# A nanobody against a DUF4267 protein

An aspartate sits in a short loop between helices of the target, a DUF4267 domain-containing protein from an Actinomycetes bacterium. That loop and the two ends of the chain form the site our nanobody faces.

Target sequence, possibly one domain of the protein: MEDRELATLLGWTRIGVGAAFVMAPAKTSKLWMGENVDSVFTRMAGRTLGARDLALGVGLLTAIRRDSPARGWLEAGVLADSVDTFSATVGLRRLPKIRSLLFIAAGAGSVVAGRRLTGSGDLA

Starting nanobody: EVQLVESGGGLVQAGESLRLSCAASGSDIEYLTAGWYRQPPGKQREGVAAIHKRGRIGYAESVKGRFAISKANAKNTVYLQMNSLRPEDTAVYYCKVRDDPTYYWGQGTQVTVSS

This is the structural model for those sequences.
């Protein structure tokens, strides 16, 4: 997969995940991370997480479309994915094991893809 | 339809220089984004350098300061000057031209750097 195609896919993935959290935070949290209690905290946390992913995705795609440097957006995404992966790892004992391990694997894969892309001359 | 032909590859010693050329036909590359990718043995193809249609130049961190990309619009040709070559620069180098939403690849030219 070519660097620009992979970056575009990553951007759309962030928009999709972000939109799901903004539009249906409690439902998305339960579906994605397993068990969550529907609460004011869950809904607020979900929406703010969604907003983060939306901003990163829109920023990345805009940089690609306008032929502007995308490296900063990619680095910010790697940071976000790393923290998400770390948080899931720290909480593994108290979370559904299978869903948490899948989330950690997906997060690690996203970090690896993001780090590859930050090194690309095509996206700089 | 754009066609791209790379040349200038070969076998060199570490520390030496090579200049790759990518001759384009079928479209005017003055108004297009052009760049170089490379595929090291057993690895995925990676972006090395690009000269964007608006003039911005980007380099991979691994080659920054050693490689220089340029265009000669009168010759419809893109160049990659590779200085201070290292064994890890060994790869097949591909020219790429993007005319959104399409893009075109050259056939590739082998660059081998021995220590």
């Amino acid at each position: 997969m070519e660097d620009r195609e992979l970056a575009t896919l990553l951007g759309w993935t962030r928009i999709g995940v972000g939109a799901a959290f903004v539009m249906a935070p409690a439902k998305t949290s339960k579906l994605w991370m397993g068990e969550n209690v529907d609460s004011v905290f869950t809904r607020m946390a979900g929406r703010t997480l969604g907003a983060r992913d939306l901003a990163l995705g829109v920023g990345l795609l805009t940089a690609i479309r306008r032929d502007s440097p995308a490296r900063g957006w990619l680095e910010a995404g790697v940071l976000a994915d790393s923290v998400d992966t770390f948080s899931a790892t720290v909480g593994l004992r108290r979370l559904p094991k299978i869903r948490s391990l899948l989330f950690i694997a997906a997060g690690a894969g996203s970090v690896v893809a993001g780090r590859r892309l930050t090194g690309s001359g095509d996206l700089a | 339809e754009v066609q791209l032909v790379e040349s200038g590859g070969g076998l060199v010693q570490a520390g030496e220089s090579l200049r790759l050329s990518c001759a384009a036909s079928g479209s005017d590359i003055e108004y297009l984004t052009a760049g170089w990718y490379r595929q090291p043995p057993g690895k995925q193809r990676e972006g090395v350098a690009a000269i964007h249609k608006r003039g911005r130049i980007g380099y991979a961190e691994s080659v920054k300061g050693r490689f220089a990309i340029s265009k000669a619009n009168a010759k419809n040709t893109v160049y990659l000057q590779m200085n201070s070559l290292r064994p890890e620069d060994t790869a097949v180098y591909y020219c790429k031209v993007r005319d959104d939403p399409t893009y075109y690849w050259g056939q590739g030219t082998q660059v081998t750097v021995s220590s």

All structures and binding outcomes here are computed, and none has been measured. Mutations are always in the nanobody, numbered sequentially, and each design is built on the running best and compared with it.

## Around the target's Asp67 loop and C-terminal tail

What does p.His52Arg + p.Tyr59Leu do in CDR2?

Prediction: It scores above the start and becomes the running best. His52 packed against and hydrogen-bonded to target Asp67. Arg52 keeps the packing, forms a salt bridge there and reaches the backbone of target Asp122. Position 59 loses its backbone hydrogen bond to target Arg71, and binder Arg56 loses one to target Ser68. A long cation suits this acidic patch, though neither mutation is tested alone.

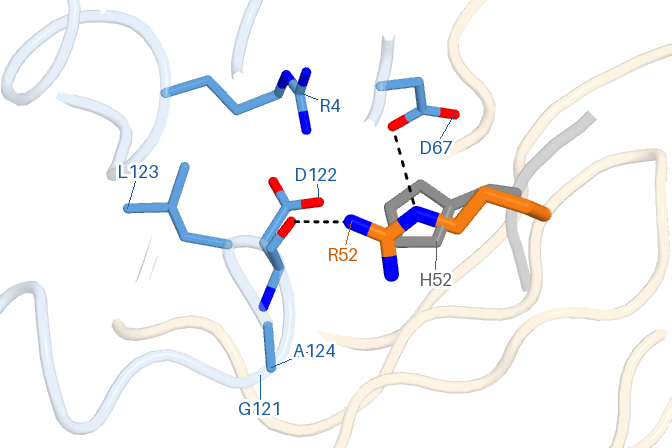
The p.His52Arg mutation near target Asp67 and Asp122, with the old side chain gray, the new one orange and target residues blue. These views use one predicted model apiece and draw its polar contacts as dashes; the text goes by what most predictions agree on, which may be fewer bonds.

How does p.Thr33Lys fare in CDR1?

Prediction: It is computed to be unfavorable. Thr33 only grazes target Asp67, and with lysine the complex cannot be modelled reliably. Nearby acids might seem inviting, but lysine may be too long here.

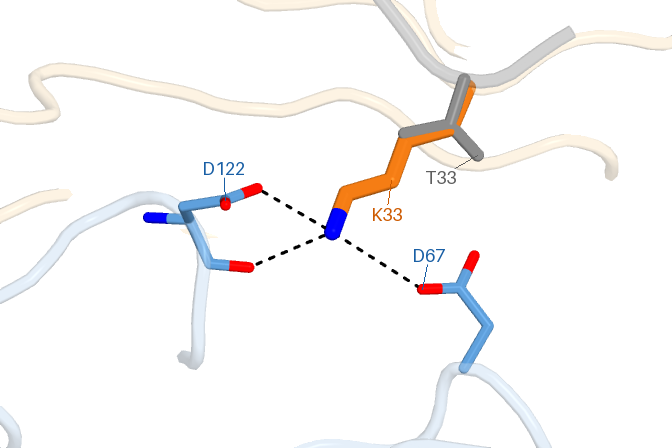
The p.Thr33Lys mutation with target Asp67 and Asp122.

What follows from p.Arg52Thr?

Prediction: The design scores far below the running best. No dependable binding mode emerges. Threonine is probably too short to link target Asp67 and Asp122 as arginine does.

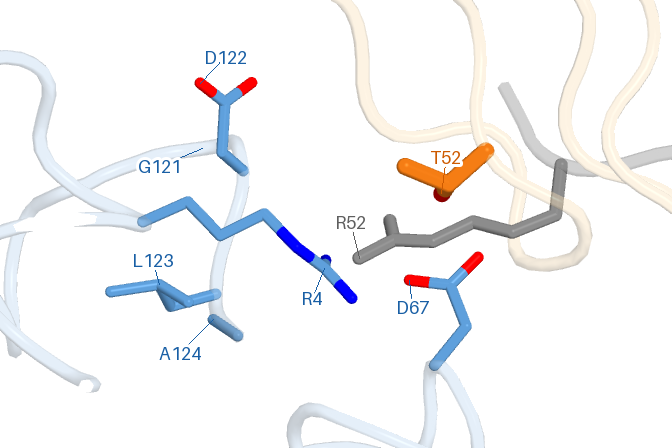
The p.Arg52Thr mutation with target Arg4, Asp67 and Gly121 to Ala124.

What about p.Thr33Ile + p.Arg56Phe, in CDR1 and CDR2?

Prediction: This is a much poorer predicted binder. Arg56 hydrogen-bonds to the backbones of target Asp67 and Ala124 and rests against Ser68 and Pro69. Phenylalanine's ring cannot make those bonds, but the new arrangement is uncertain and Ile33 may share the blame.

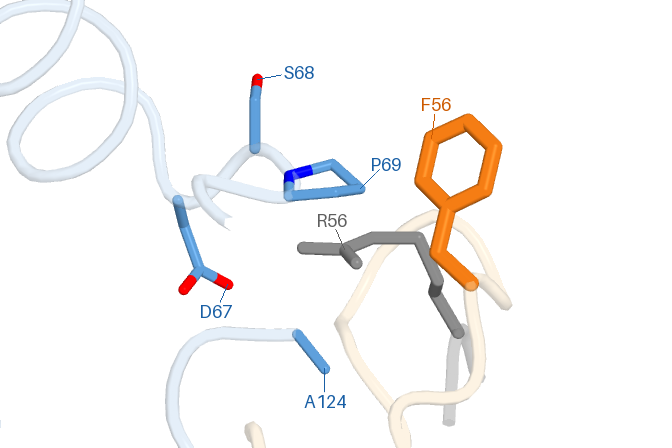
The p.Arg56Phe mutation with target Asp67 to Pro69 and Ala124.

How does CDR2 respond to p.Gly58Thr?

Prediction: Predicted affinity decreases sharply. Gly58 lies lightly against target Gly121 and Ala124, whereas the threonine design finds no clear placement. A branched side chain may crowd the target's tail.

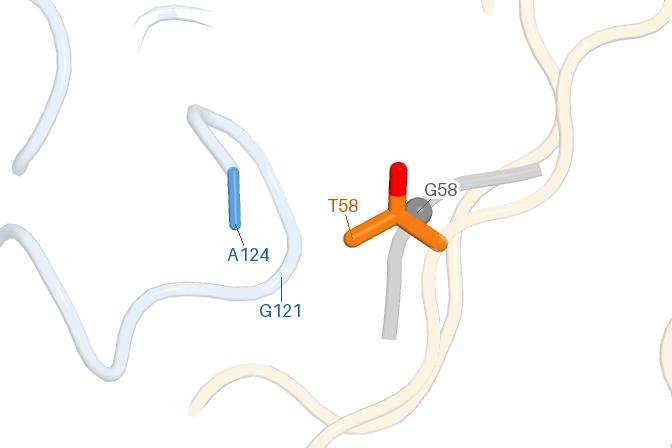
The p.Gly58Thr mutation with target Gly121 and Ala124.

What happens with p.Arg52Tyr + p.Tyr103Gln, in CDR2 and CDR3?

Prediction: The design scores about level and is not kept. Tyr52 lacks the salt bridge but still packs on target Asp67 and bonds to the Asp122 backbone. Gln103 gives up tyrosine's hydrogen bond and packing with target Glu5. Reach may matter more than charge at 52, unless the mutations offset each other.

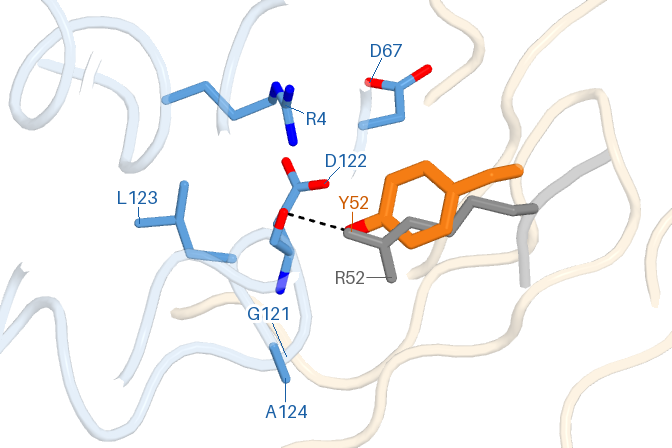
The p.Arg52Tyr mutation with target Arg4, Asp67 and Gly121 to Ala124.

What does p.Ala50Gln do at the start of CDR2?

Prediction: It is predicted to be very harmful. Ala50 brushes target Gly121 and Asp122, and glutamine leaves the docking uncertain. Space beside the tail is probably tight.

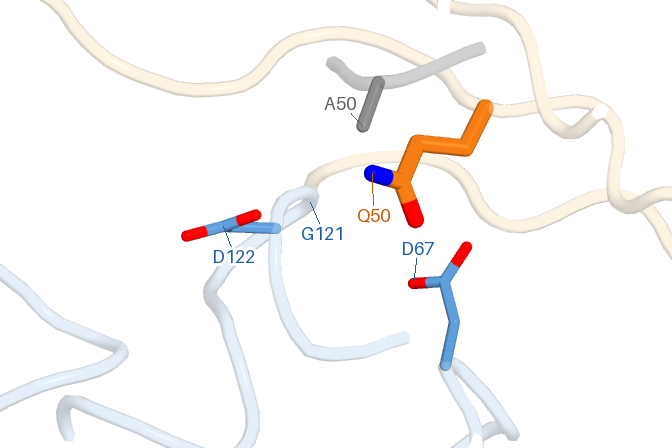
The p.Ala50Gln mutation with target Asp67, Gly121 and Asp122.

## Beside the target's Ser68 and Pro69

What comes of reversing a charge with p.Arg56Glu?

Prediction: The design scores below the running best. Its geometry is unresolved, but glutamate cannot donate arginine's hydrogen bonds to the target backbone and may be repelled by target Asp67.

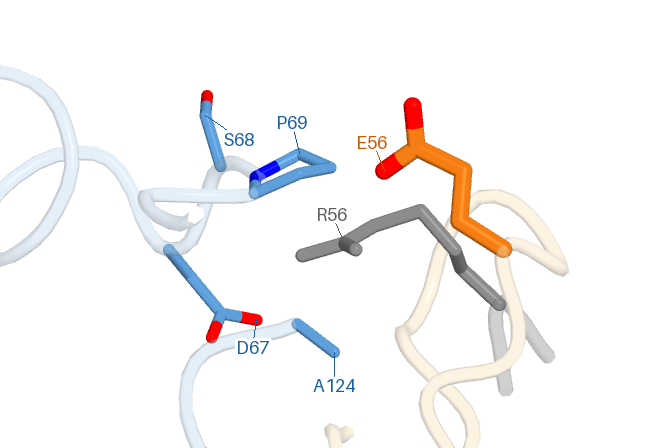
The p.Arg56Glu mutation with target Asp67 to Pro69 and Ala124.

How does p.Arg56Val + p.Arg98Gln fare?

Prediction: The pair is computed to be strongly unfavorable. Besides the Arg56 bonds, it removes Arg98 in CDR3, which salt-bridges target Asp67 and packs against the like-charged Arg4. No reliable complex results, and the two effects cannot be separated.

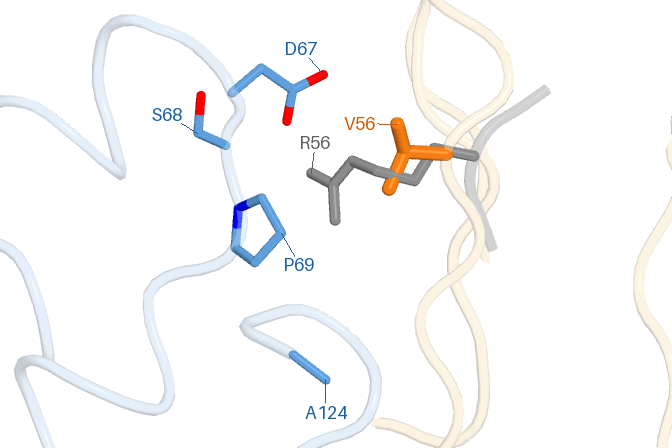
The p.Arg56Val mutation with target Asp67 to Pro69 and Ala124.

And p.Arg56Leu by itself?

Prediction: This is a poorer predicted binder. Leucine could in principle cover target Pro69, but the model settles on no firm arrangement. A purely nonpolar side chain seems a poor substitute beside this exposed backbone.

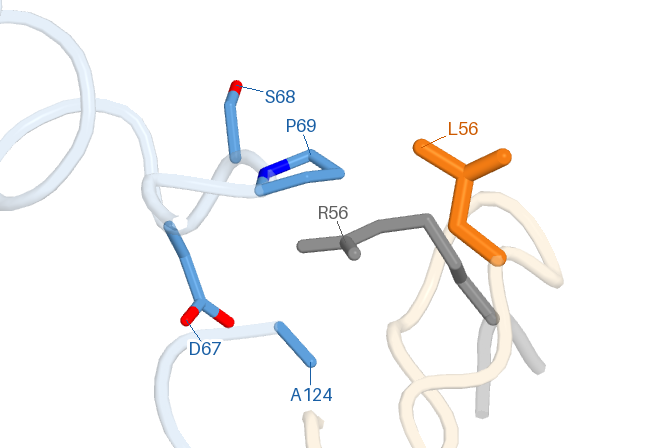
The p.Arg56Leu mutation with target Asp67 to Pro69 and Ala124.

What is the effect of p.Arg56Thr + p.Tyr103Arg?

Prediction: Predicted affinity is roughly unchanged, and the running best stays. Thr56 retains only packing on target Pro69, while Arg103 leaves target Glu5 and sits near the like-charged Arg4. Binder Tyr37 stops packing on target Asp3. However, binder Thr33 now packs on target Asp67 and Arg52 bonds to its backbone, which may compensate. Arg56 is thus replaceable in at least this combination.

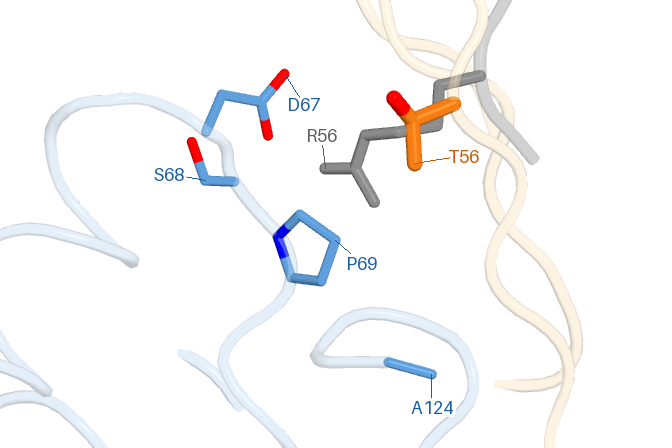
The p.Arg56Thr mutation with target Asp67 to Pro69 and Ala124.

## CDR3 and the target's N-terminal end

What does p.Tyr103Val do?

Prediction: It is predicted to be helpful and joins the running best. Tyr103 packed on and hydrogen-bonded to target Glu5, while valine makes no lasting contact. The contacts do not explain the gain.

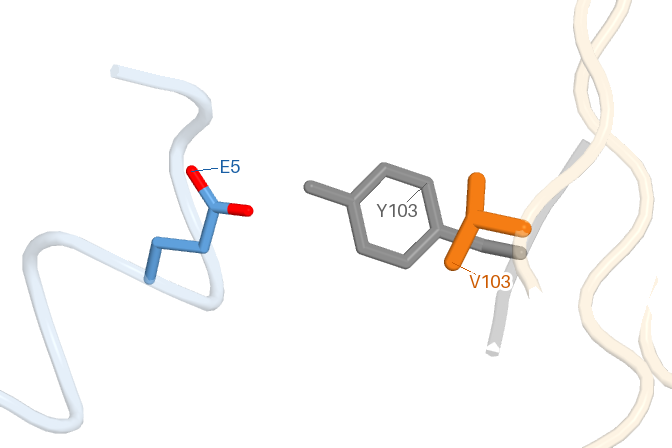
The p.Tyr103Val mutation with target Glu5.

How does the charge reversal p.Arg98Asp fare?

Prediction: Predicted affinity decreases. Aspartate removes the like-charge pairing with target Arg4, but also the packing there and the salt bridge to target Asp67, and makes no stable contact itself. Binder Arg52 gains a salt bridge to target Asp122, while Arg45 loses its backbone bond to target Arg116. Here the losses apparently outweigh the gains.

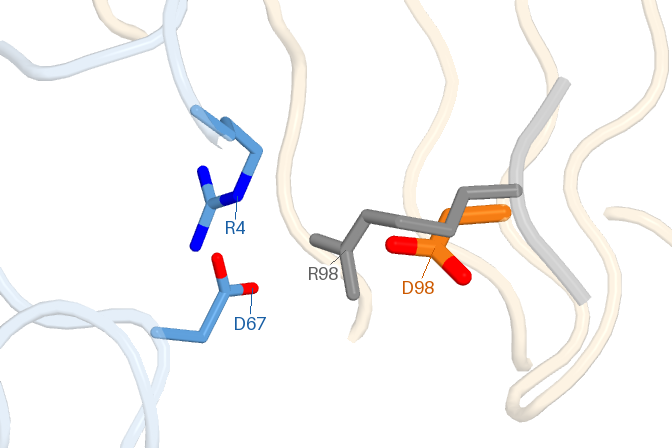
The p.Arg98Asp mutation with target Arg4 and Asp67.

## The CDR loops at the rim

What about p.Arg54Asn in CDR2?

Prediction: It scores above the running best and is carried forward. Neither residue touches the target consistently, so any benefit is presumably indirect, perhaps through loop shape or charge.

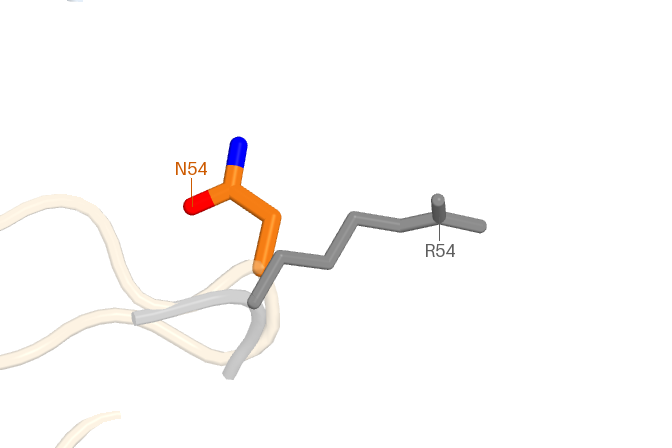
The p.Arg54Asn mutation, with no target residue close enough to draw.

With Asn54 in place, what does p.Arg98Asp do?

Prediction: It is computed to be about neutral and is not kept. Position 98 again loses target Arg4 and Asp67, and binder Arg52 again salt-bridges target Asp122, this time giving up a bond to the target's Ala124 backbone. The cost of Asp98 may depend on its background.

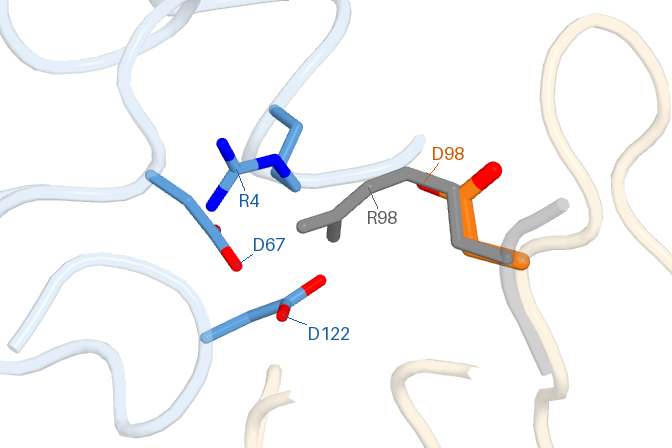
The p.Arg98Asp mutation with target Arg4, Asp67 and Asp122.

What follows from p.Leu32Tyr in CDR1?

Prediction: This is a better predicted binder and becomes the running best. Neither side chain holds a target contact. Elsewhere, binder Ala50 now packs on target Asp122 and Asp100 salt-bridges target Arg4, while Tyr37 loses a bond to the target's Asp3 backbone. Tyrosine may act by repositioning neighboring loops.

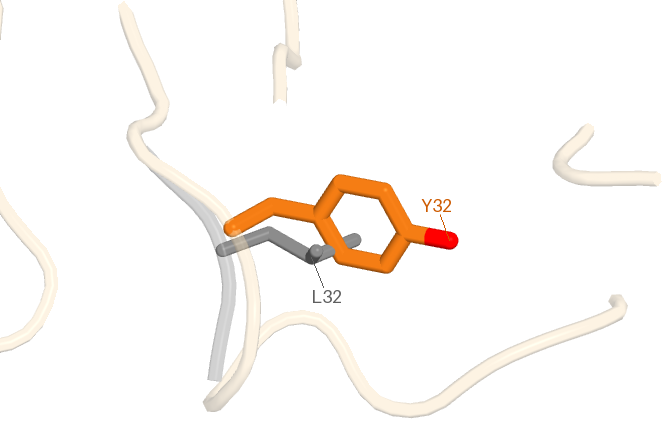
The p.Leu32Tyr mutation, with no target residue close enough to draw.

## The whole interface

The best design overall carries p.Leu32Tyr + p.His52Arg + p.Arg54Asn + p.Tyr59Leu + p.Tyr103Val. It scores far above the start, and its interface is predicted with confidence.

Final nanobody: EVQLVESGGGLVQAGESLRLSCAASGSDIEYYTAGWYRQPPGKQREGVAAIRKNGRIGLAESVKGRFAISKANAKNTVYLQMNSLRPEDTAVYYCKVRDDPTVYWGQGTQVTVSS

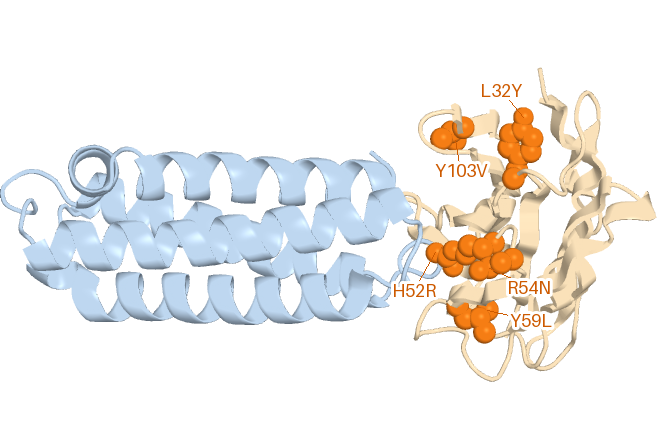
The final complex, with the target pale blue, the binder pale orange and side chains that differ from the start as orange spheres.

The predictions favor a binder that surrounds the target's acids with long hydrogen-bond donors. Binder Arg52 and Arg98 engage both Asp67 and Asp122, while Arg56 holds the target backbone at Asp67 and Ala124. Position 52 seems to need reach, with tyrosine tolerated in one pairing.

The modelled interface also rests on positions never varied. Binder Tyr37 and Lys96 meet target Glu2 and Asp122, Glu61 and Asp100 pair with target Arg71 and Arg4 respectively, and the backbone of binder Gly47 bonds to target Asp3 and Gly121.

The predictions favor keeping the binder small at Thr33, Ala50 and Gly58, and choosing Tyr32, Asn54 and Val103 away from direct contact. They argue against threonine at 52 and against glutamate or leucine at 56, and aspartate at 98 offers no predicted gain.